Researcher: The target is the ribosomal silencing factor RsfS, from the Bacteroidota/Chlorobiota group.

Target sequence: MTNINQPAKQQFEHAFSGDSPDSKQIVELVTEALASKKGKDITVLDVSELTTLTDYFVVCHGTSDVQIKALADAVEEDLREKSGERVWKKEGLQGRAWVILDFVNIVVHIMSKEKREYYGIERMWNDAKVTHIAEEETE

Starting nanobody, numbered sequentially rather than by an antibody scheme: QLQLVESGGGLVQAGGSLRLSCTASGSYVAMGWFRQGPGKEREFVAYIIWGDWRTYYADSVKGRFTISRDNAKNTLYLQMNSLKSEDTAVYYCAAEDKARPKYFVWGKGTRVTVSS

Folding the sequences together gives this model.
Amino acid sequence: MTNINQPAKQQFEHAFSGDSPDSKQIVELVTEALASKKGKDITVLDVSELTTLTDYFVVCHGTSDVQIKALADAVEEDLREKSGERVWKKEGLQGRAWVILDFVNIVVHIMSKEKREYYGIERMWNDAKVTHIAEEETE
Amino acid sequence: QLQLVESGGGLVQAGGSLRLSCTASGSYVAMGWFRQGPGKEREFVAYIIWGDWRTYYADSVKGRFTISRDNAKNTLYLQMNSLKSEDTAVYYCAAEDKARPKYFVWGKGTRVTVSS
């Protein structure tokens, strides 16, 4: 397919995902959706000054494959309904312990705790600006 | 400093297959392949993001090319199947450096020639 209007850019999608005022609002919708399904240790990594890939990672873990799917479904449905944002690419469905929802300027990682610790995305981005979302205290 | 070394280029008949390799000497955020055909501008082919499963392909290569990685060897592969004459190009490995934010590193390239 045709190249974009800026020939100096090397990465197709992420080169155009720079600073968007809506990204912070979308992050809030994501974290609310994850909290509504009891996502654990919901964490926002602001990488907008560190990479061209995206502006934010939102990371959490679930306690079962069923919950991980419910968390992913809640994010996708809530963003579509409340903001019109549609997932650009998603991976890891169907019994995997790791689901990725790519909204271009925001990438959501929902994992088992074991996968979260093993893959270490938070260690890779230990220089990011981090926000920890308080868990709801019912269980 | 991050350095990239490509290999695996060569001459292959149309319809054939070839596998390119790129070994990185450091940490990267994403790594992928670009190519430049005779008389053409350099174009994106495929790339993969470090730390997750996400892969991206140019429309012209979807279904024919597969990008993959071996984290233990810090090596990226491009499996090219069903090659066409228009795939003839110098293929460049490129990566976004982890240590230098938003900085891209390029390999020297490996030549692929697809003959009819």
């Amino acid at each position: 397919m045709t190249n974009i209007n800026q020939p100096a850019k090397q990465q197709f999608e992420h080169a155009f995902s720079g600073d968007s005022p809506d990204s912070k609002q979308i992050v809030e919708l994501v974290t609310e959706a994850l909290a509504s399904k009891k996502g654990k240790d919901i964490t926002v990594l602001d990488v907008s000054e560190l990479t061209t890939l995206t502006d934010y990672f939102v990371v959490c873990h679930g306690t079962s494959d069923v919950q991980i799917k419910a968390l992913a479904d809640a994010v996708e449905e809530d963003l579509r309904e409340k903001s019109g944002e549609r997932v650009w690419k998603k991976e890891g469905l169907q019994g995997r312990a790791w689901v990725i929802l790519d909204f271009v300027n925001i990438v959501v990682h929902i994992m088992s705790k074991e996968k979260r610790e093993y893959y270490g995305i938070e260690r890779m981005w230990n220089d990011a600006k981090v926000t920890h979302i308080a868990e709801e205290e019912t269980e | 400093q991050l350095q990239l070394v490509e290999s695996g280029g060569g001459l292959v008949q149309a319809g054939g297959s070839l596998r390119l390799s790129c070994t990185a000497s450091g940490s990267y955020v994403a790594m992928g392949w670009f190519r430049q055909g005779p008389g053409k501008e350099r174009e994106f082919v495929a790339y993969i993001i470090w730390g997750d499963w996400r892969t991206y392909y140019a429309d012209s290569v979807k279904g024919r090319f597969t990008i993959s990685r071996d984290n233990a060897k810090n090596t990226l592969y491009l499996q090219m199947n069903s090659l066409k004459s228009e795939d003839t190009a110098v293929y460049y490995c490129a990566a976004e450096d982890k240590a230098r934010p938003k900085y891209f590193v390029w390999g020297k390239g490996t030549r692929v020639t697809v003959s009819s």

Modeller: Every structure and every effect on binding here is a model's prediction, and none has been measured.

Researcher: What does V29L do in the binder's CDR1 loop?

Modeller: It is disfavored by the calculation. Binder V29 rests against target L53 and W125, whereas the leucine mutant cannot be placed reliably on the target. Both side chains are hydrophobic, so the difficulty may be leucine's extra length or different branching. The starting design remains the parent sequence.

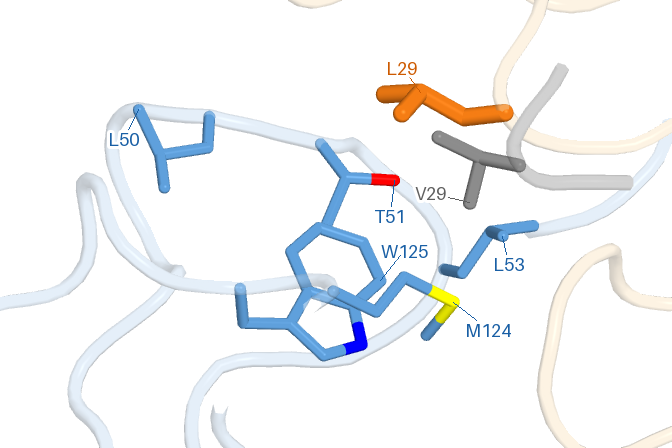
V29L, with the old side chain in gray, the new one in orange, and target residues including L53 and W125 in blue. In every panel, a dashed line is a polar contact in that particular model; only those that persist from model to model count as bonds in the text.

Researcher: And K102S, in CDR3?

Modeller: That mutant is far less likely to bind, by the model. Binder K102 hydrogen-bonds to the backbone of target S48 and lies along E49, T51 and T52 in the same target loop. With serine, no dependable binding arrangement emerges. It is probably too short to span the loop as lysine does, and K102 stays.

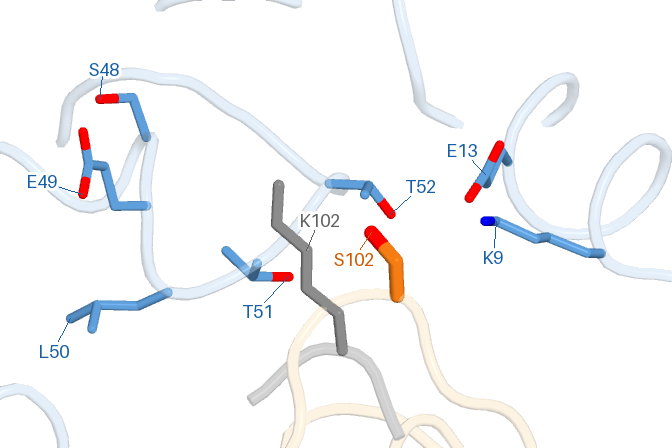
K102S beside target S48, E49, T51 and T52.

Researcher: How does Y56D fare, just past CDR2?

Modeller: The modelled interface improves. Binder Y56 lies against target W88 and K89 and hydrogen-bonds to target D102, while aspartate only grazes W88 and K89. Binder A30 also loses target L53, binder R54 loses target I100, and binder K98 loses its hydrogen bond to the backbone of target M124. These losses do not explain the gain, although a negative charge near target K89 might help. Y56D enters the parent sequence.

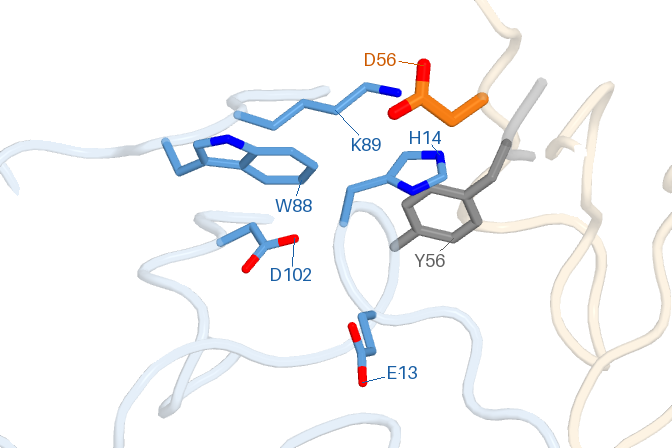
Y56D with target W88, K89 and D102.

Researcher: What about A94Y, at the base of CDR3?

Modeller: It outperforms the parent sequence in silico. Alanine has no consistent contact with the target, while tyrosine brushes target F12 and the binder shifts its position. So light a touch is a thin explanation, and the benefit may come from the new seating instead. A94Y is carried forward with Y56D.

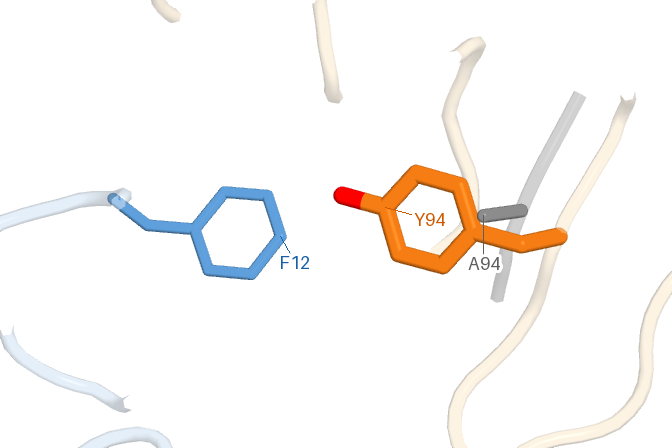
A94Y and target F12.

Researcher: What happens with I49T, in CDR2?

Modeller: The calculation strongly favors it. Threonine sits against target L53 just as isoleucine does, but its neighbors rearrange. Binder A30 and W53 gain contact with target L53, and binder R54 hydrogen-bonds to that leucine's backbone. In exchange, binder W50 leaves target G120 and binder W53 leaves target W98. A smaller branched side chain plausibly lets the binder close more snugly around the leucine. The parent sequence now carries I49T+Y56D+A94Y.

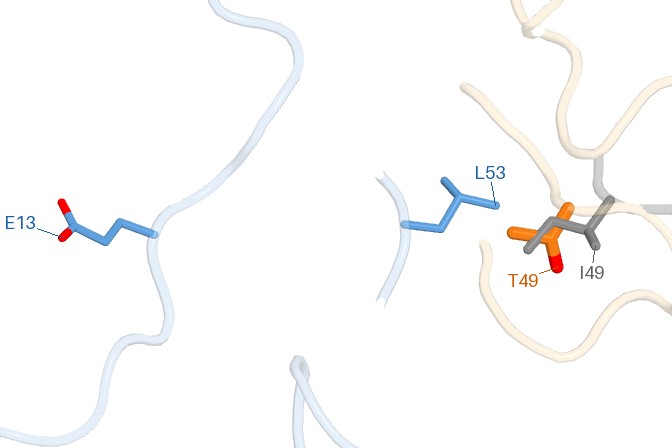
I49T with target L53 and E13.

Researcher: How does the model treat Y103E, in CDR3?

Modeller: The modelled interface deteriorates sharply. Neither residue makes a lasting target contact, yet the binder moves. Binder D52 picks up target W98 and H109, while binder W50 loses target I121 and binder W53 loses target L53 and F57. The tyrosine may support the binder's own loop structure in a way that a charged glutamate cannot. Y103 is retained.

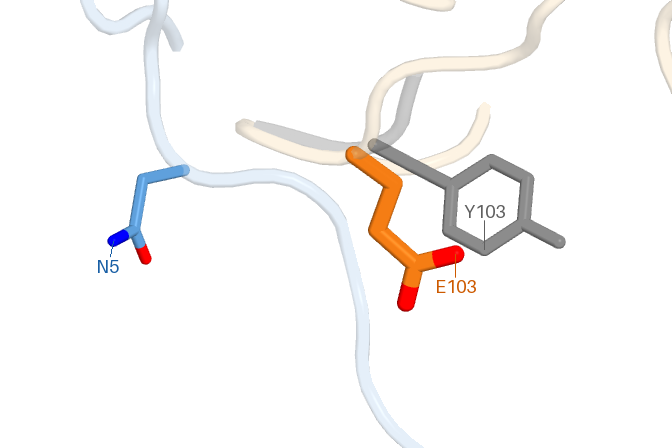
Y103E and target N5.

Researcher: Back at binder position 29, what does V29I give?

Modeller: It underperforms badly in silico. Isoleucine keeps valine's contacts with target L53 and W125 and adds target T51, but binder F34 loses target P7 and binder W50 loses target I121. As with leucine, the added bulk may be more than this spot accommodates, so a local gain comes with losses farther away. Valine stays.

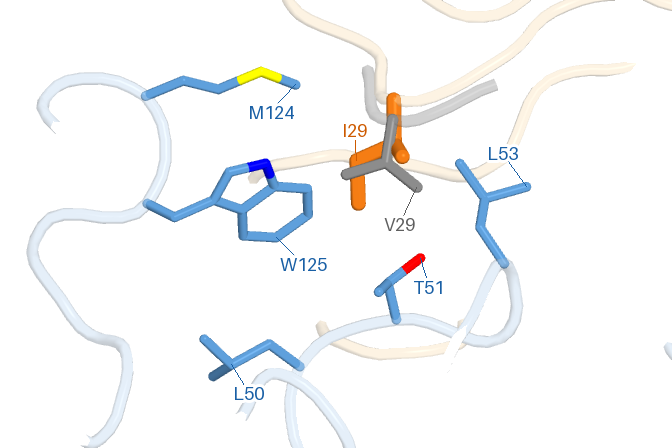
V29I among target T51, L53 and W125.

Researcher: And P101N, within CDR3?

Modeller: By the model, binding becomes much less likely. Binder P101 leans on target L50, and the asparagine mutant finds no well-defined placement. Proline offers a compact nonpolar ring and restricts the backbone, and a flexible, polar residue could forfeit both advantages. The parent sequence is unchanged.

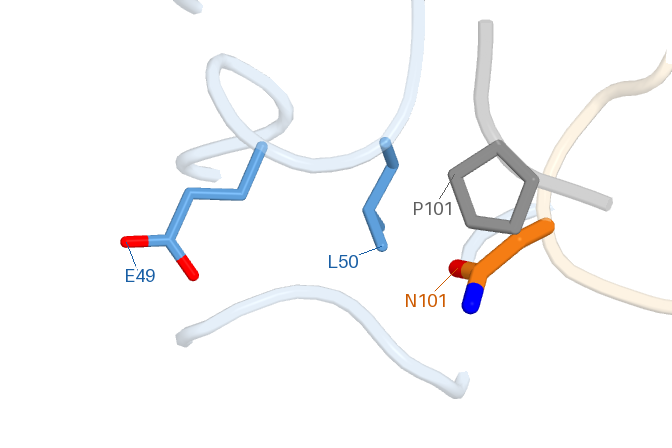
P101N laid onto the earlier design's pose, with target E49 and L50.

Researcher: What about P101L at the same position?

Modeller: This is also heavily disfavored by the calculation. The predicted complex is too uncertain to say whether leucine takes over the contact with target L50. Since polar and hydrophobic replacements both fare poorly, proline's shape or backbone constraint probably matters more than hydrophobicity alone. P101 is kept.

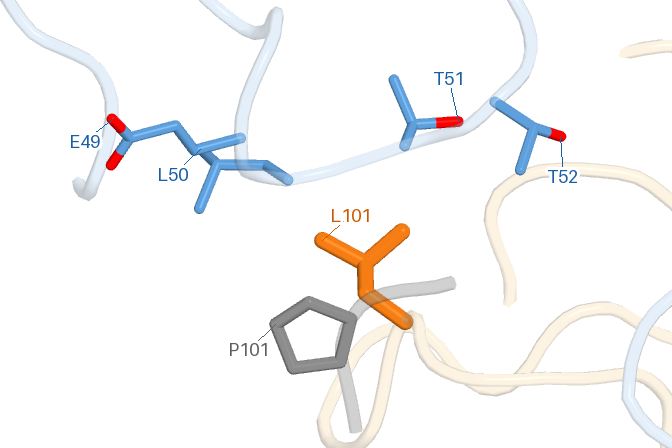
P101L superimposed on the earlier design's pose, with target E49, L50, T51 and T52.

Researcher: What follows from K98Q, also in CDR3?

Modeller: The mutant falls far behind the parent sequence in silico. Binder K98 lays its chain against target M124 and W125 and forms a salt bridge with target D127. Glutamine is shorter and neutral, so it cannot make that charge pair, which may be why the model cannot settle on a complex. Lysine remains.

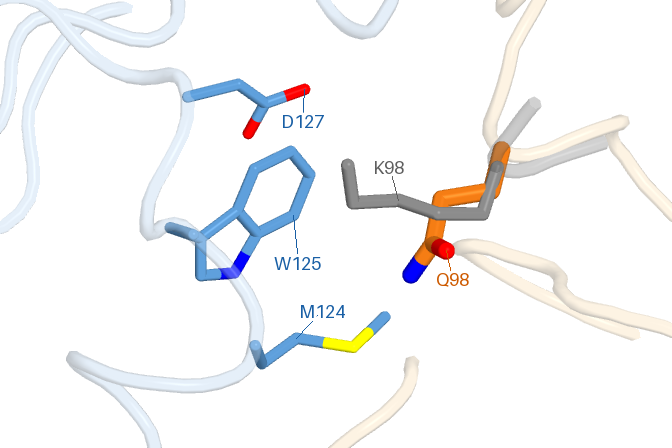
K98Q laid onto the earlier design's pose, with target M124, W125 and D127.

Researcher: And E96T, earlier in that loop?

Modeller: The calculation disfavors it by a wide margin. Binder E96 nestles against target T51 and T52, hydrogen-bonding to both and to the backbone of T52. The mutant has no trustworthy placement. Threonine can form hydrogen bonds, but it probably lacks the reach and the carboxylate needed for this network. E96 stays.

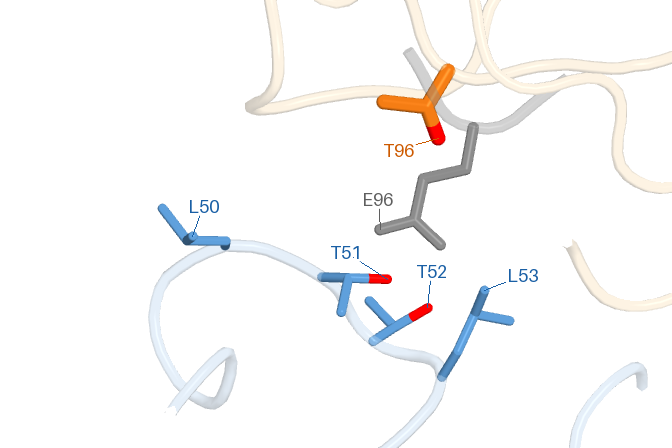
E96T overlaid on the earlier design's pose, with target L50, T51, T52 and L53.

Researcher: How does G51Y do, in CDR2?

Modeller: It is much less likely to bind, by the model. Binder G51 makes a backbone hydrogen bond to target Y119. Tyrosine instead contacts target L53, F57, M124 and W125, and the binder repositions. Binder D52 gains target H109, and binder W53 gains target W98 and Y119 but leaves target L53. Binder F34 and W50 lose target P7 and I121, respectively. The new ring seems to win its contacts by displacing a better arrangement, and glycine is kept.

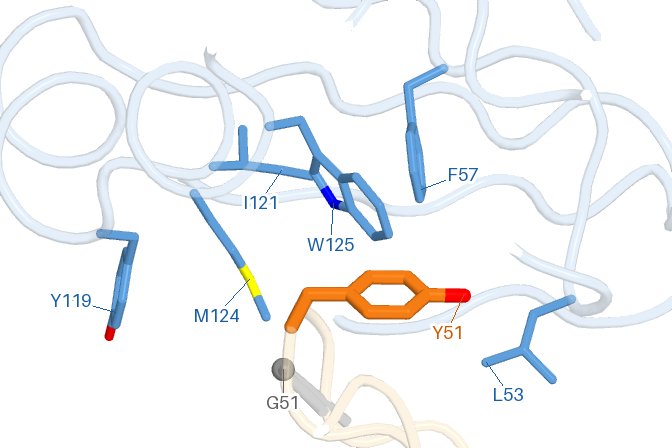
G51Y with target L53, F57, Y119, M124 and W125.

Researcher: What does Y28L do in CDR1?

Modeller: The modelled interface deteriorates greatly. Tyrosine and leucine each only skim target M124, so the local contacts do not account for it. The binder shifts, bringing its D52 to target H109 and its R54 to target I100, while its W50 loses target I121 and M124 and its W53 loses target L53. Binder Y28 may help organize the loops indirectly, and it stays.

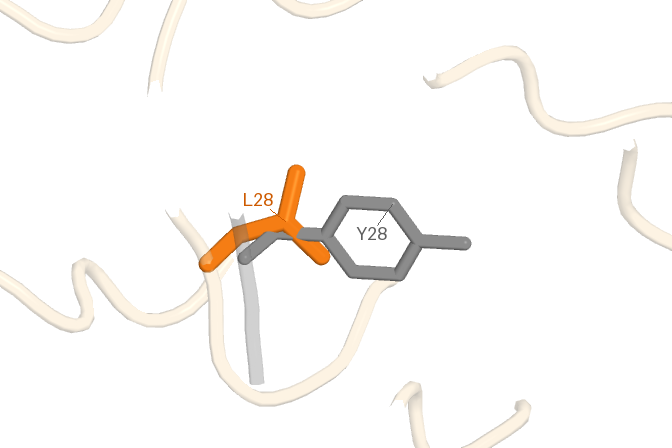
Y28L, with no target residue close enough to be drawn.

Researcher: And W53I, in the binder's CDR2?

Modeller: In silico, it underperforms severely. Binder W53 covers a broad, largely hydrophobic patch made of target L53, T54, F57, I100, V107 and H109. Isoleucine touches only target Y119, and binder R54 loses target W88. A small aliphatic side chain apparently cannot stand in for the wide indole ring. The parent sequence keeps tryptophan.

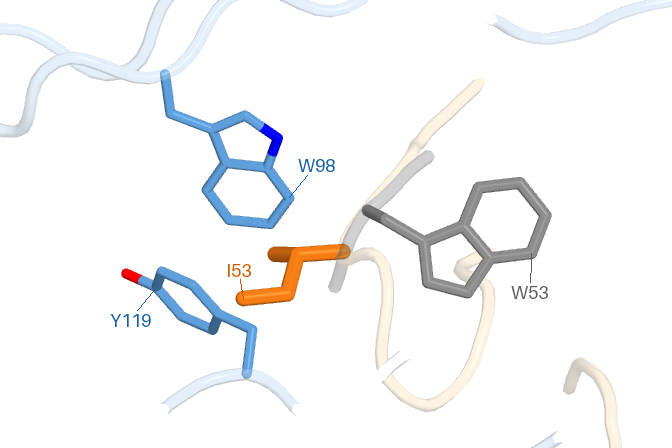
W53I, with the old binder laid onto the new pose, beside target W98 and Y119.

Researcher: Returning to CDR1, what about Y28W?

Modeller: It is strongly disfavored by the calculation. Tyrosine's faint contact with target M124 disappears, and the binder moves. Binder D52 gains target W98 and H109, while binder W50 loses target I121 and binder W53 loses target L53 and F57. With both a smaller and a larger replacement shifting the complex, tyrosine's particular shape or hydroxyl may be what counts. Y28 is retained.

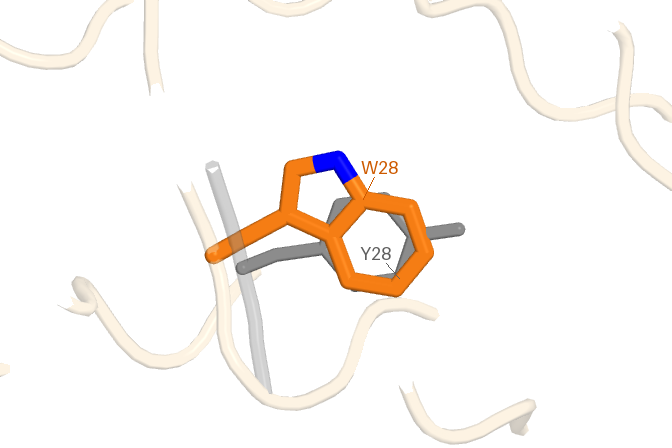
Y28W, with no target residue within drawing distance.

Researcher: How does V29Y compare with the parent sequence?

Modeller: The model makes it far less likely to bind. Tyrosine keeps target W125 and reaches target L50 and T51, but gives up valine's contact with target L53. In the shifted complex, binder F34 meets target Q11, and binder K102 forms a backbone-to-backbone hydrogen bond with target L50. However, binder W50, Y94 and K98 lose target I121, P7 and W125, respectively. Leucine, isoleucine and tyrosine all exceed valine in size, which suggests a tight limit on space. V29 stays.

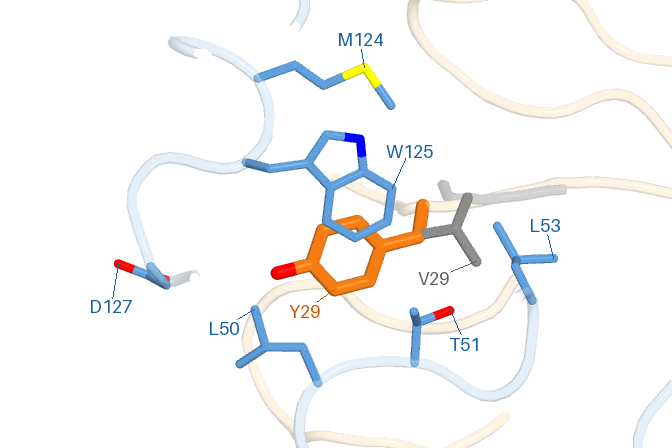
V29Y among target L50, T51, L53 and W125.

Researcher: What happens with K98Y, in CDR3?

Modeller: This mutant greatly underperforms in silico. No reliable complex is predicted to replace the one in which lysine meets target M124, W125 and D127. An aromatic ring could in principle suit the methionine and tryptophan, but tyrosine, like glutamine, offers the aspartate no positive charge. Both results point toward the salt bridge, and K98 is kept.

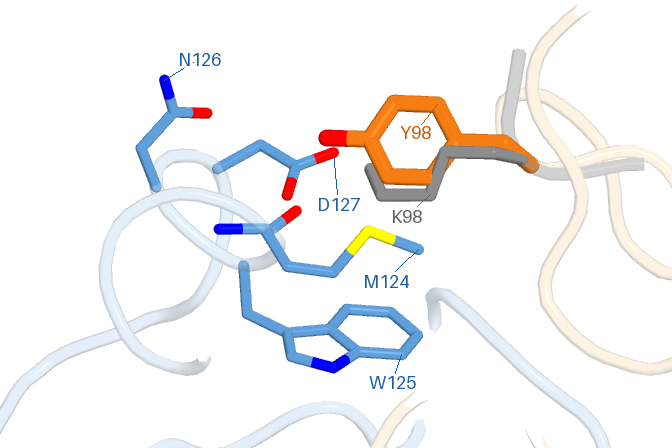
K98Y laid onto the earlier design's pose, with target M124, W125, N126 and D127.

Researcher: And G51F, in CDR2?

Modeller: The modelled interface deteriorates markedly. Glycine's backbone hydrogen bond to target Y119 gives way to contacts with target W98, H109, Y119, G120, I121 and M124. As the binder shifts, its D52 gains target H109, but its W50 loses target I121 and its W53 loses target L53 and F57. As with tyrosine, the ring may crowd the loop or prevent a backbone shape that glycine allows. G51 stays.

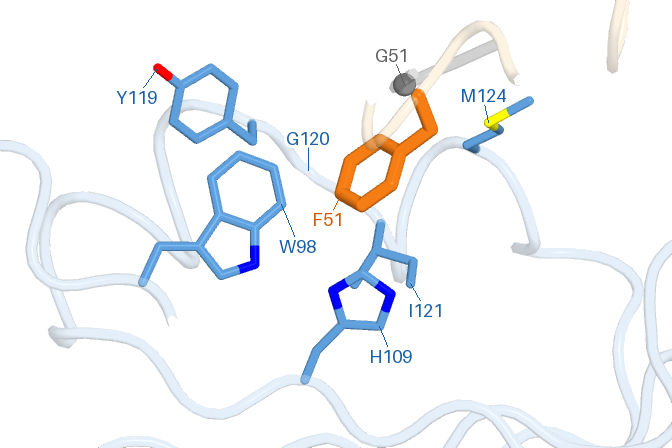
G51F with target W98, H109, Y119, I121 and M124.

Researcher: Which design comes out best overall?

Modeller: The one carrying I49T+Y56D+A94Y. It far outperforms the starting design in silico, and its interface is predicted with confidence.

Its sequence: QLQLVESGGGLVQAGGSLRLSCTASGSYVAMGWFRQGPGKEREFVAYITWGDWRTDYADSVKGRFTISRDNAKNTLYLQMNSLKSEDTAVYYCYAEDKARPKYFVWGKGTRVTVSS

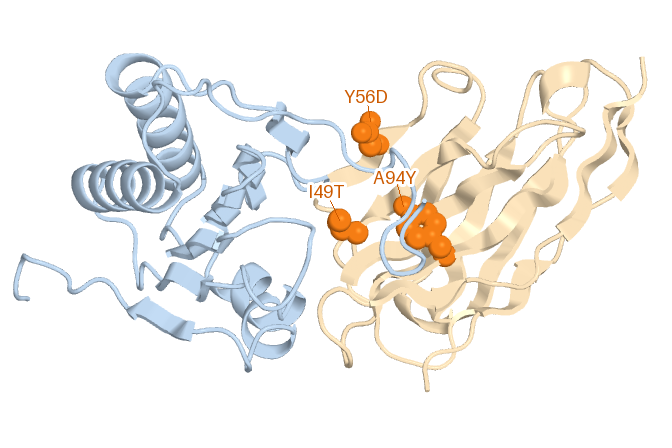
The whole final complex, with the target in pale blue, the binder in pale orange, and the side chains of I49T+Y56D+A94Y as orange spheres.

Researcher: So what does this target want from a binder?

Modeller: The predictions favor a close fit around target L53, with small side chains at binder V29, A30 and T49 and a broad aromatic at binder W53 that extends onto the target's strands. Binder W50 covers the helical target residues I121 and M124, and binder G51 bonds through its backbone to target Y119.

They also favor long, charged side chains with specific partners. Binder E96 and K102 hydrogen-bond to the target loop running from S48 to T52, with binder P101 against target L50. Binder K98 pairs with target D127, and binder R54 with target D102. Near the target's N terminus, the aromatic binder residues F34, Y94 and F104 meet target P7, and binder F44 meets target F12. The roles of binder A30, F34, F44, W50, R54 and F104 rest on modelled contacts alone, since no mutant changes them.

The calculation prefers aspartate to tyrosine at binder position 56. It argues against enlarging binder V29 or G51, shrinking binder W53, replacing binder P101, or swapping binder E96, K98 or K102 for neutral residues. Binder Y28 and Y103 are also best left alone, despite making little or no target contact. Extra contacts at a mutated position are not favored when they come at the cost of those made by binder W50 and W53.